# Reviewing a minibinder against a clostridial WYL domain-containing protein

A phenylalanine on a β-strand marks this site on the WYL domain-containing protein from Clostridia, with a second aromatic ring, several acidic side chains and short loops around it. The binder is a 64-residue minibinder. All complexes here are modelled, and the binding outcomes are predicted from them rather than measured.

Target sequence: MIQREKRYVEVDVRFSTEGRLRPLQIIFDKGQVYKIDKIKDICRRAADVGGVGGRYTCMIQGKERELWFEDGRWFVAAKVINEKTH

Starting binder: SNEERALAALIRVSRNLKRSGTSPEATLRQIERAGERPGSSVLPAIDAEALRRLARRAIEIVER

In silico complex, binder last:
């Protein structure tokens, strides 16, 4: 069983001509940048890791990933790795 | 005018963010973040102070 935690991330965004929020890329603390190739779906859900927000189902590097927007902040459900706690 | 077009766009933005459950404070924060990125908005070129002023006005319009 893989445990996950809410991991806040910085996301570059733009607004469409219709005023829709469109995330463009995710930026992690070490400066890694992951471009979002496509938004497949947007819906409002309760996240398993906590919080209620807009769930963006995204294609990133050929894989489907979930990106969450809650009250102005973005997060992902990140895998908990025990070696990081040491 | 550029300000009129910007205000109309910001009203659309604010309305969509409100529908997503975003607070007014968070909406302003998102608009400011988008304005800091070159080419990240379809808004006319306006300075950051004007963007903040118009964003606050748009948010107030949507919240009434």
């Amino acid at each position: 069983m893989i445990q996950r935690e809410k991991r806040y991330v910085e996301v570059d965004v733009r607004f469409s001509t219709e005023g829709r929020l469109r995330p463009l890329q995710i930026i992690f603390d070490k400066g890694q940048v992951y471009k979002i190739d496509k938004i497949k779906d947007i819906c409002r859900r309760a996240a398993d890791v906590g919080g209620v927000g807009g769930r963006y189902t995204c294609m990133i590097q050929g894989k489907e990933r979930e990106l969450w927007f809650e009250d102005g902040r973005w997060f992902v459900a990140a895998k908990v790795i025990n070696e990081k706690t040491h | 005018s550029n300000e009129e077009r910007a205000l109309a766009a910001l009203i659309r933005v604010s309305r969509n963010l409100k529908r997503s459950g975003t607070s007014p404070e968070a909406t302003l924060r998102q608009i400011e973040r988008a304005g800091e990125r070159p080419g990240s908005s379809v808004l006319p070129a306006i300075d950051a102070e004007a963007l903040r002023r118009l964003a606050r006005r748009a948010i107030e319009i949507v919240e009434r």

At the start, binder Val13, Leu17 and Ala34 surround that phenylalanine, target Phe15, while binder Leu17, Thr22 and Gln30 meet target Phe69. Binder Arg33 and Arg37 form salt bridges with target Glu10 and Asp12. Each round makes substitutions in the parent, the best binder up to that point.

## Round 1: V13I

V13I in helix 1 leaves predicted binding essentially unchanged. The parent's valine rests against target Phe15 and Gly19. Isoleucine adds one carbon, but the variant cannot be placed reliably, so its contacts are unknown. The parent stays.

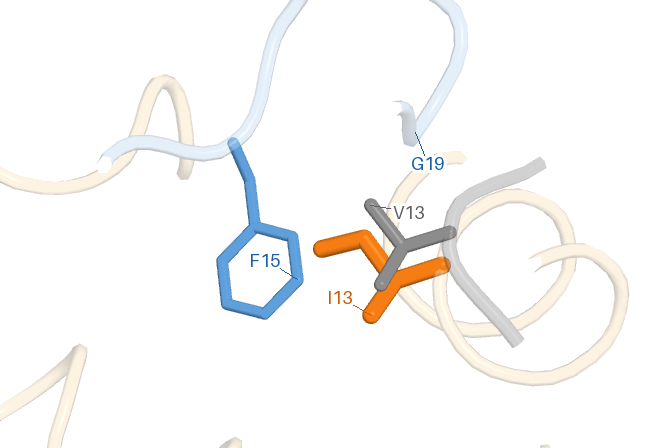
V13I beside target Phe15 and Gly19, with the old side chain in gray, the new one in orange and target residues in blue. In every panel, a dashed line is a polar contact in that particular model; the text counts only contacts that most of the models share.

## Round 2: R29K

With R29K in helix 2, predicted binding is about the same. The arginine has no steady target contact, which may be why another positive side chain is tolerated, although the variant's position is uncertain. Arginine is retained.

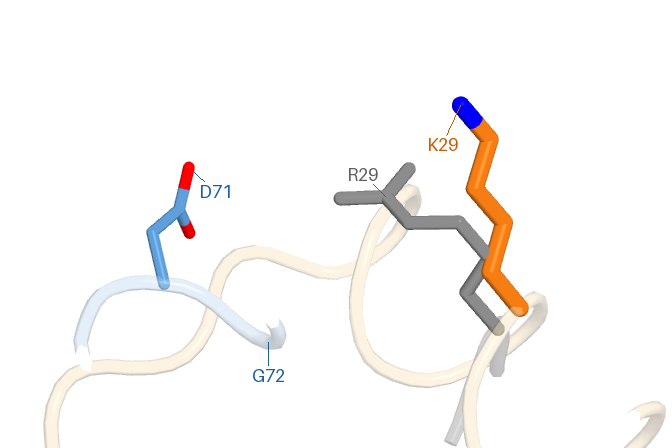
R29K near target Asp71 and Gly72.

## Round 3: R12Y and S41D

Together, R12Y and S41D reduce predicted binding and are dropped. Binder Arg12 in helix 1 hydrogen-bonds to the backbone of target Thr17 and lies against Glu18; binder Ser41, in a loop, only grazes target Arg14 and Phe15. No dependable model of the variant emerges, so either the lost arginine or the new negative charge could be responsible.

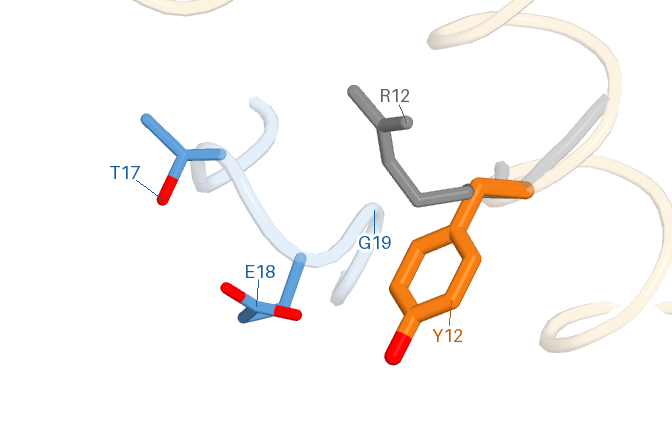
R12Y, overlaid on the parent's pose, with target Thr17, Glu18 and Gly19.

## Round 4: N16D and V42L

N16D with V42L lowers predicted binding, and the parent stands. Binder Asn16 in helix 1 hydrogen-bonds to the target backbone at Glu18 and Gly19, and binder Val42 in the loop touches target Ser16 and Thr17. Aspartate lacks asparagine's hydrogen-bond donor, a possible cost, but the new contacts are unresolved and leucine may contribute.

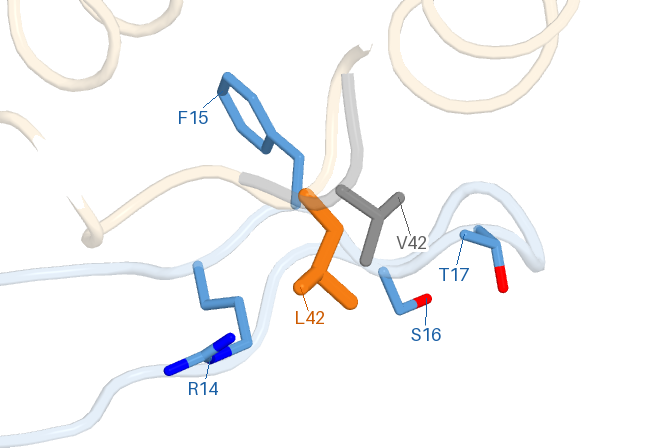
V42L alongside target Arg14 through Thr17.

## Round 5: N16H and L17G

The helix 1 pair N16H and L17G reduces predicted binding and is set aside. Histidine replaces the amide that bonds to the target backbone, while glycine removes the side chain spanning target Phe15 and Phe69 and tends to destabilize helices. Either could matter; the modelled complex is too uncertain to tell.

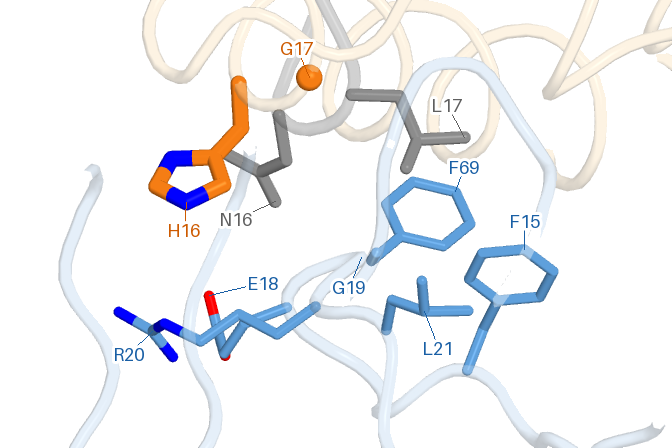
N16H and L17G, superimposed on the parent's pose, near target Phe15, Glu18, Gly19 and Phe69.

## Round 6: S20M and S41L

S20M and S41L greatly improve predicted binding. Binder Ser20 in helix 1 offers just a backbone hydrogen bond to target Arg44; methionine keeps it and nestles against target Leu21, Tyr56 and Phe69. In the loop, binder Leu41 settles onto target Phe15, which serine hardly reached.

Binder Ser40 also gains a hydrogen bond to the backbone of target Val13, while the binder's own Val13 loses contact with target Gly19. Covering more hydrophobic surface probably explains the gain, though neither substitution is tested alone. This variant becomes the parent.

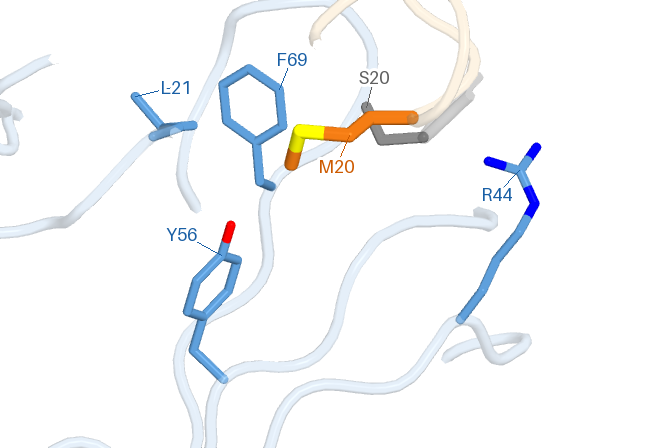
S20M among target Leu21, Arg44, Tyr56 and Phe69.

## Round 7: L17F and A26L

With L17F and A26L, predicted binding is sharply reduced, so neither is kept. Binder Leu17 sits against target Phe15 and Phe69, and binder Ala26 in helix 2 against target Asp71. Larger side chains may crowd these contacts, but there is no trustworthy placement to confirm it.

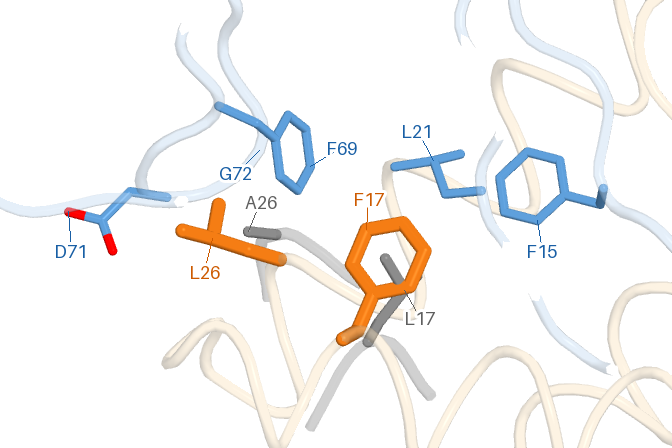
L17F and A26L with target Phe15, Leu21, Phe69 and Asp71.

## Round 8: V13I and S40A

Combining V13I with S40A leaves predicted binding effectively unchanged. Isoleucine meets target Phe15 as valine does. Alanine at loop position 40 loses serine's hydrogen bond to the backbone of target Val13 but keeps the backbone pairing with Phe15. Binder Arg37 gains a bond to that same valine backbone, perhaps compensating. The parent remains.

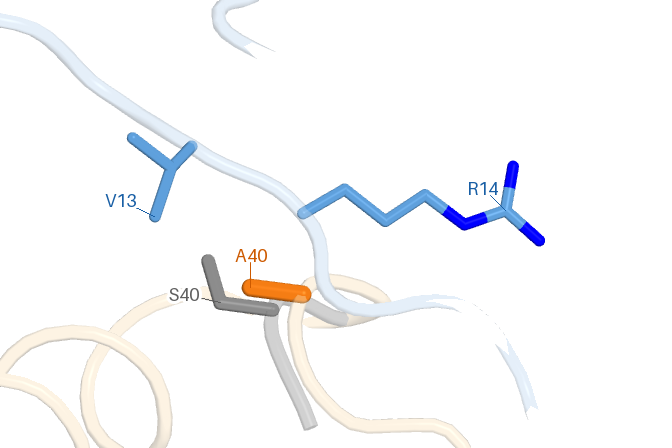
S40A next to target Val13 and Arg14.

## Round 9: V13I and V42P

V13I paired with V42P improves predicted binding, and both carry forward. Isoleucine still touches target Phe15. Binder Val42 contacts only target Thr17 in this parent, whereas proline lies along Phe15, Ser16 and Thr17 and may stiffen the loop. Binder Met20 loses its backbone bond to target Arg44. Since V13I made little difference earlier, proline is the likelier contributor, though it is not isolated.

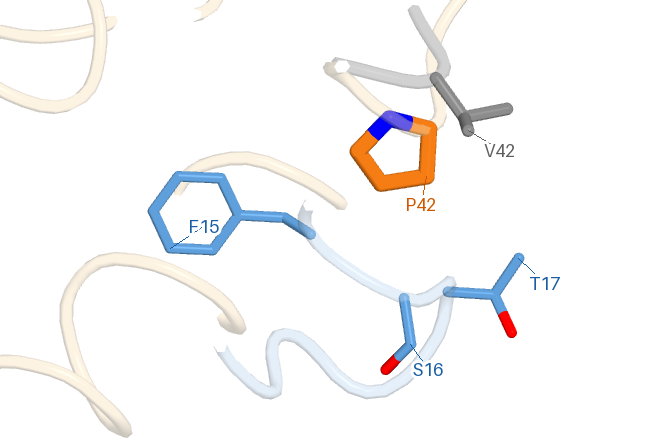
V42P beside target Phe15, Ser16 and Thr17.

## Round 10: M20F and S23N

M20F and S23N reduce predicted binding and are not adopted. Methionine's contacts with target Leu21 and Phe69 give way to phenylalanine's with target Ile42 and Gly54, suggesting that the rigid ring fits the original patch poorly. At binder loop position 23, asparagine keeps a side-chain hydrogen bond to target Asp71, but the backbone bond disappears. Binder Gln30 also stops packing against target Gly72. Either substitution may be responsible.

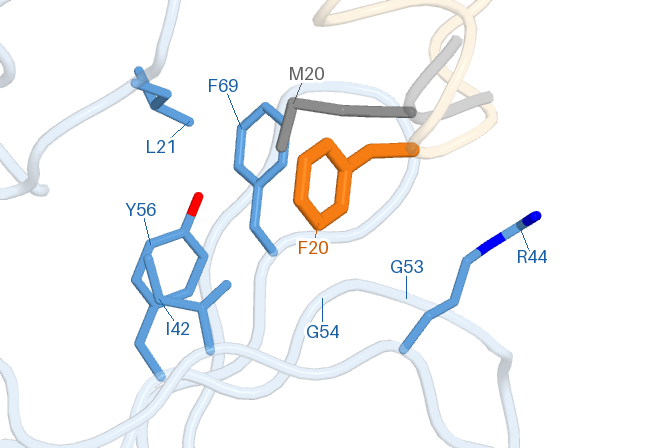
M20F with target Leu21, Ile42, Gly54, Tyr56 and Phe69.

## Round 11: R33V

After R33V in helix 2, predicted binding is largely unchanged. The arginine forms salt bridges with target Glu10 and Asp12 and hydrogen-bonds to the backbone of Val11; valine makes no lasting contact. These polar interactions may barely repay the cost of shedding water. The parent is kept.

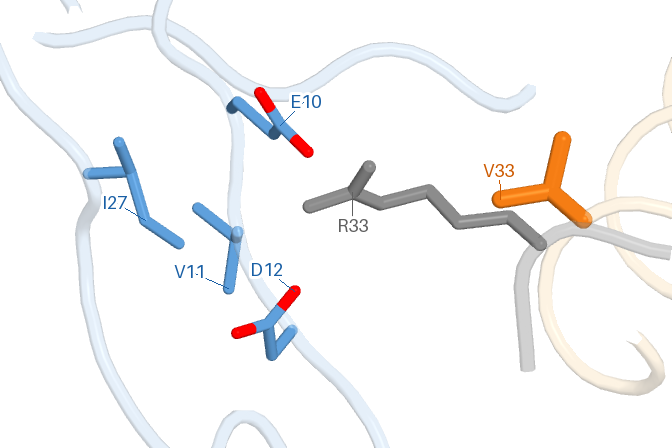
R33V near target Glu10, Val11 and Asp12.

## Round 12: R33Q and P42N

R33Q with P42N leaves predicted binding about level, and the parent stays. Glutamine gives up the arginine's contacts, and asparagine only brushes target Phe15 through Thr17. Binder Gln30 loses its hold on target Gly72, as does binder Ala34 on Phe15. The contacts do not explain this tolerance, which cautions against treating proline as essential.

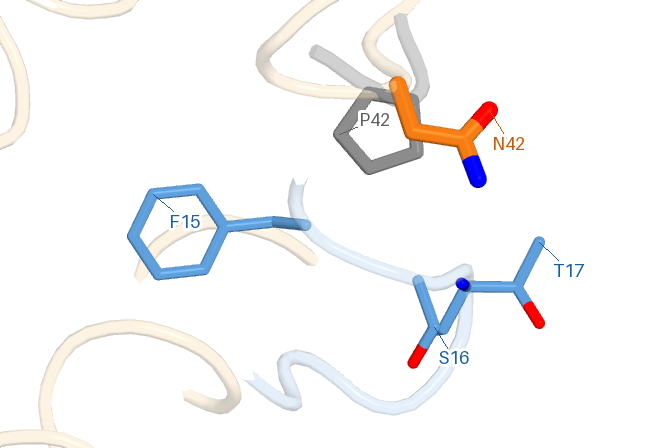
P42N alongside target Phe15, Ser16 and Thr17.

## Round 13: T22R and R37E

The loop substitutions T22R and R37E greatly reduce predicted binding and are discarded. In the parent, Thr22 rests on target Asp71, and Arg37 forms a salt bridge with target Asp12. Glutamate could repel Asp12, and arginine could be too bulky at position 22. Both ideas remain tentative because the variant has no reliable docked arrangement.

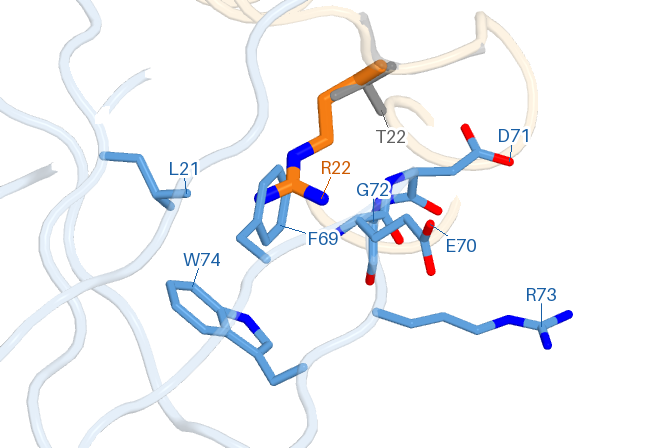
T22R, laid onto the parent's pose, near target Phe69 through Trp74.

## Round 14: L17S

L17S alone reduces predicted binding. Leucine bridges target Phe15 and Phe69, whereas serine holds no stable contact. Binder Gln30 loses its hydrogen bond to target Gly72, while binder Asn16 gains contact with target Arg20. A small polar side chain probably leaves the two rings poorly covered. Leucine stays.

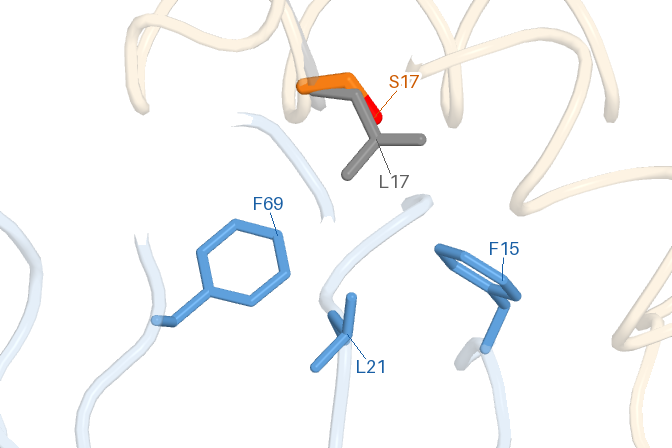
L17S with target Phe15, Leu21 and Phe69.

## Round 15: A34V and L41G

With A34V and L41G, predicted binding falls steeply, and the parent is retained. Valine in helix 2 touches target Phe15 as alanine does, but glycine gives up nearly all of leucine's contact with that ring. Binder Asn16 and Leu17 gain contacts, while binder Met20, Gln30 and Ser40 lose interactions with target Phe69, Gly72 and Val13, respectively. A looser loop, crowding by valine or both could cause this rearrangement.

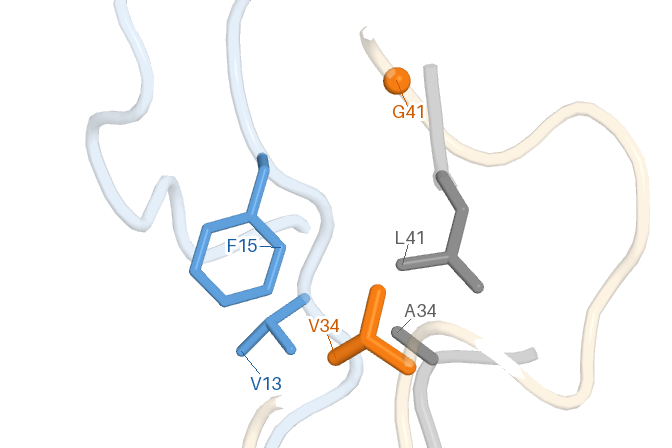
A34V and L41G beside target Val13 and Phe15.

## Round 16: L17M and P42E

L17M plus P42E reduces predicted binding, so neither carries forward. Methionine preserves leucine's contacts with target Phe15 and Phe69. Glutamate still lies along target Ser16 and Thr17, exchanging proline's packing against Phe15 for hydrogen bonds to the Phe15 and Thr17 backbone. These contacts offer no clear explanation, though both new residues are more flexible.

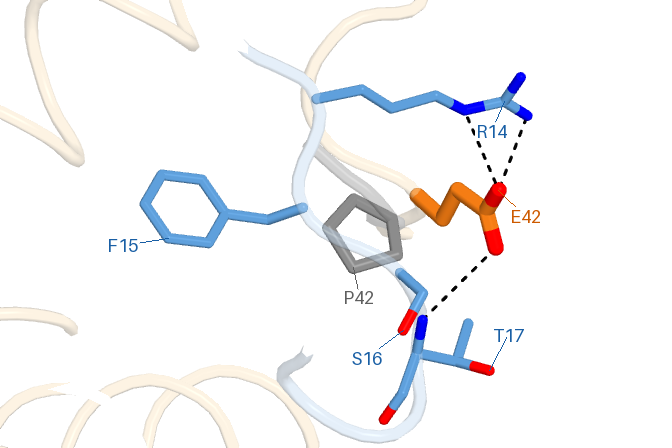
P42E next to target Arg14 through Thr17.

## Round 17: Q30V

Q30V in helix 2 improves predicted binding. Glutamine touches target Gly72 and hydrogen-bonds to its backbone; valine forfeits the bond, keeps the packing and also reaches target Phe15. Nonpolar contact with the ring appears to be worth more than the polar bond. This is the new parent.

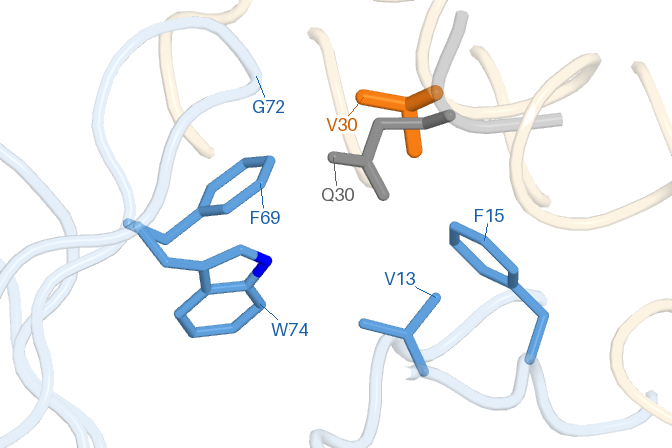
Q30V among target Val13, Phe15, Phe69, Gly72 and Trp74.

## Round 18: A26T and P42F

Under A26T and P42F, predicted binding is reduced, and the parent stands. Threonine keeps alanine's contact with target Asp71. Phenylalanine retains target Ser16 and Thr17 but meets Arg14 in place of Phe15. Binder Val30 parts from target Gly72, and binder Ser40 loses its bond to target Val13, so added bulk at either position may shift the interface.

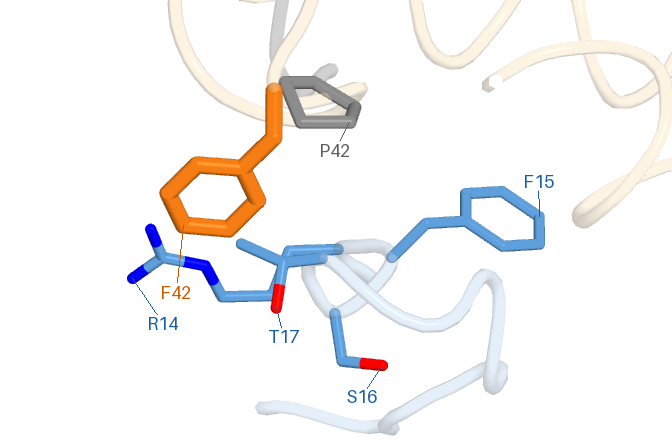
P42F with target Arg14, Phe15, Ser16 and Thr17.

## Round 19: A26R and G39A

A26R and G39A leave predicted binding practically unchanged and are not taken up. Like alanine, the arginine touches target Asp71; it also reaches target Arg73, where repulsion may offset the added contact. At binder loop position 39, glycine and alanine both just skim target Arg14.

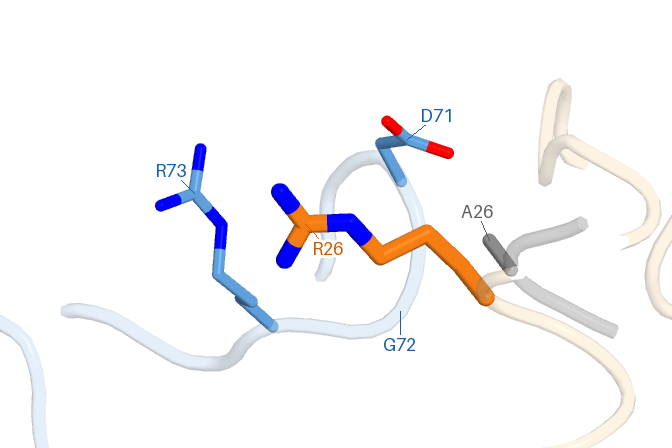
A26R near target Asp71, Gly72 and Arg73.

## The final design

The best design overall comes from round 17 and carries V13I, S20M, Q30V, S41L and V42P. Its predicted binding is greatly improved over the start, and its interface is modelled with confidence.

Final binder: SNEERALAALIRISRNLKRMGTSPEATLRVIERAGERPGSLPLPAIDAEALRRLARRAIEIVER

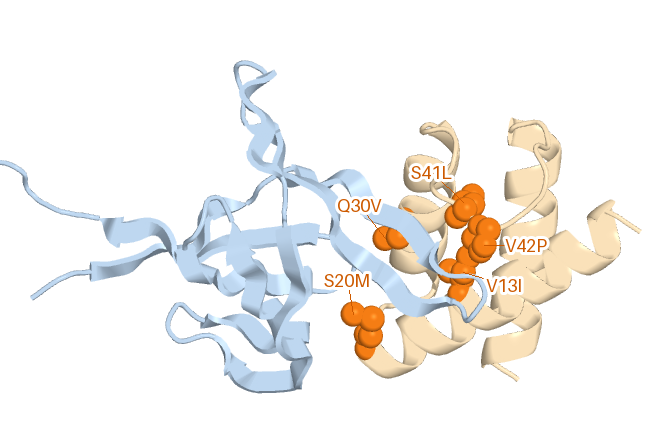
The final complex, with the target in pale blue, the binder in pale orange and side chains that differ from the start as orange spheres.

## What this target wants from a binder

The predictions favor nonpolar cover for target Phe15 and the neighboring patch of Leu21, Tyr56 and Phe69. Binder Ile13, Leu17, Val30, Ala34, Leu41 and Pro42 enclose the first ring, and Met20 covers the patch. Single substitutions support leucine over serine at 17 and valine over glutamine at 30. Support for flexible methionine at 20, leucine at 41 and proline at 42 comes from pairs, and asparagine at 42 is tolerated in one combination. Position 13 accepts valine or isoleucine.

Around this core, the favored design keeps hydrogen bonds from binder Arg12, Asn16 and Ser40 to the target backbone and from binder Ser23 to target Asp71, plus the salt bridge from binder Arg37 to target Asp12. Some polar contacts appear dispensable: position 33 does without its salt bridges, and alanine at 40 is tolerated alongside V13I.

The predictions disfavor stripping hydrophobic side chains from the core. The largest losses come from enlarging binder positions 17 and 26 together, combining valine at 34 with glycine at 41, and placing an acid at 37 alongside arginine at 22. These combinations are best avoided, although no single member of them can be assigned the blame.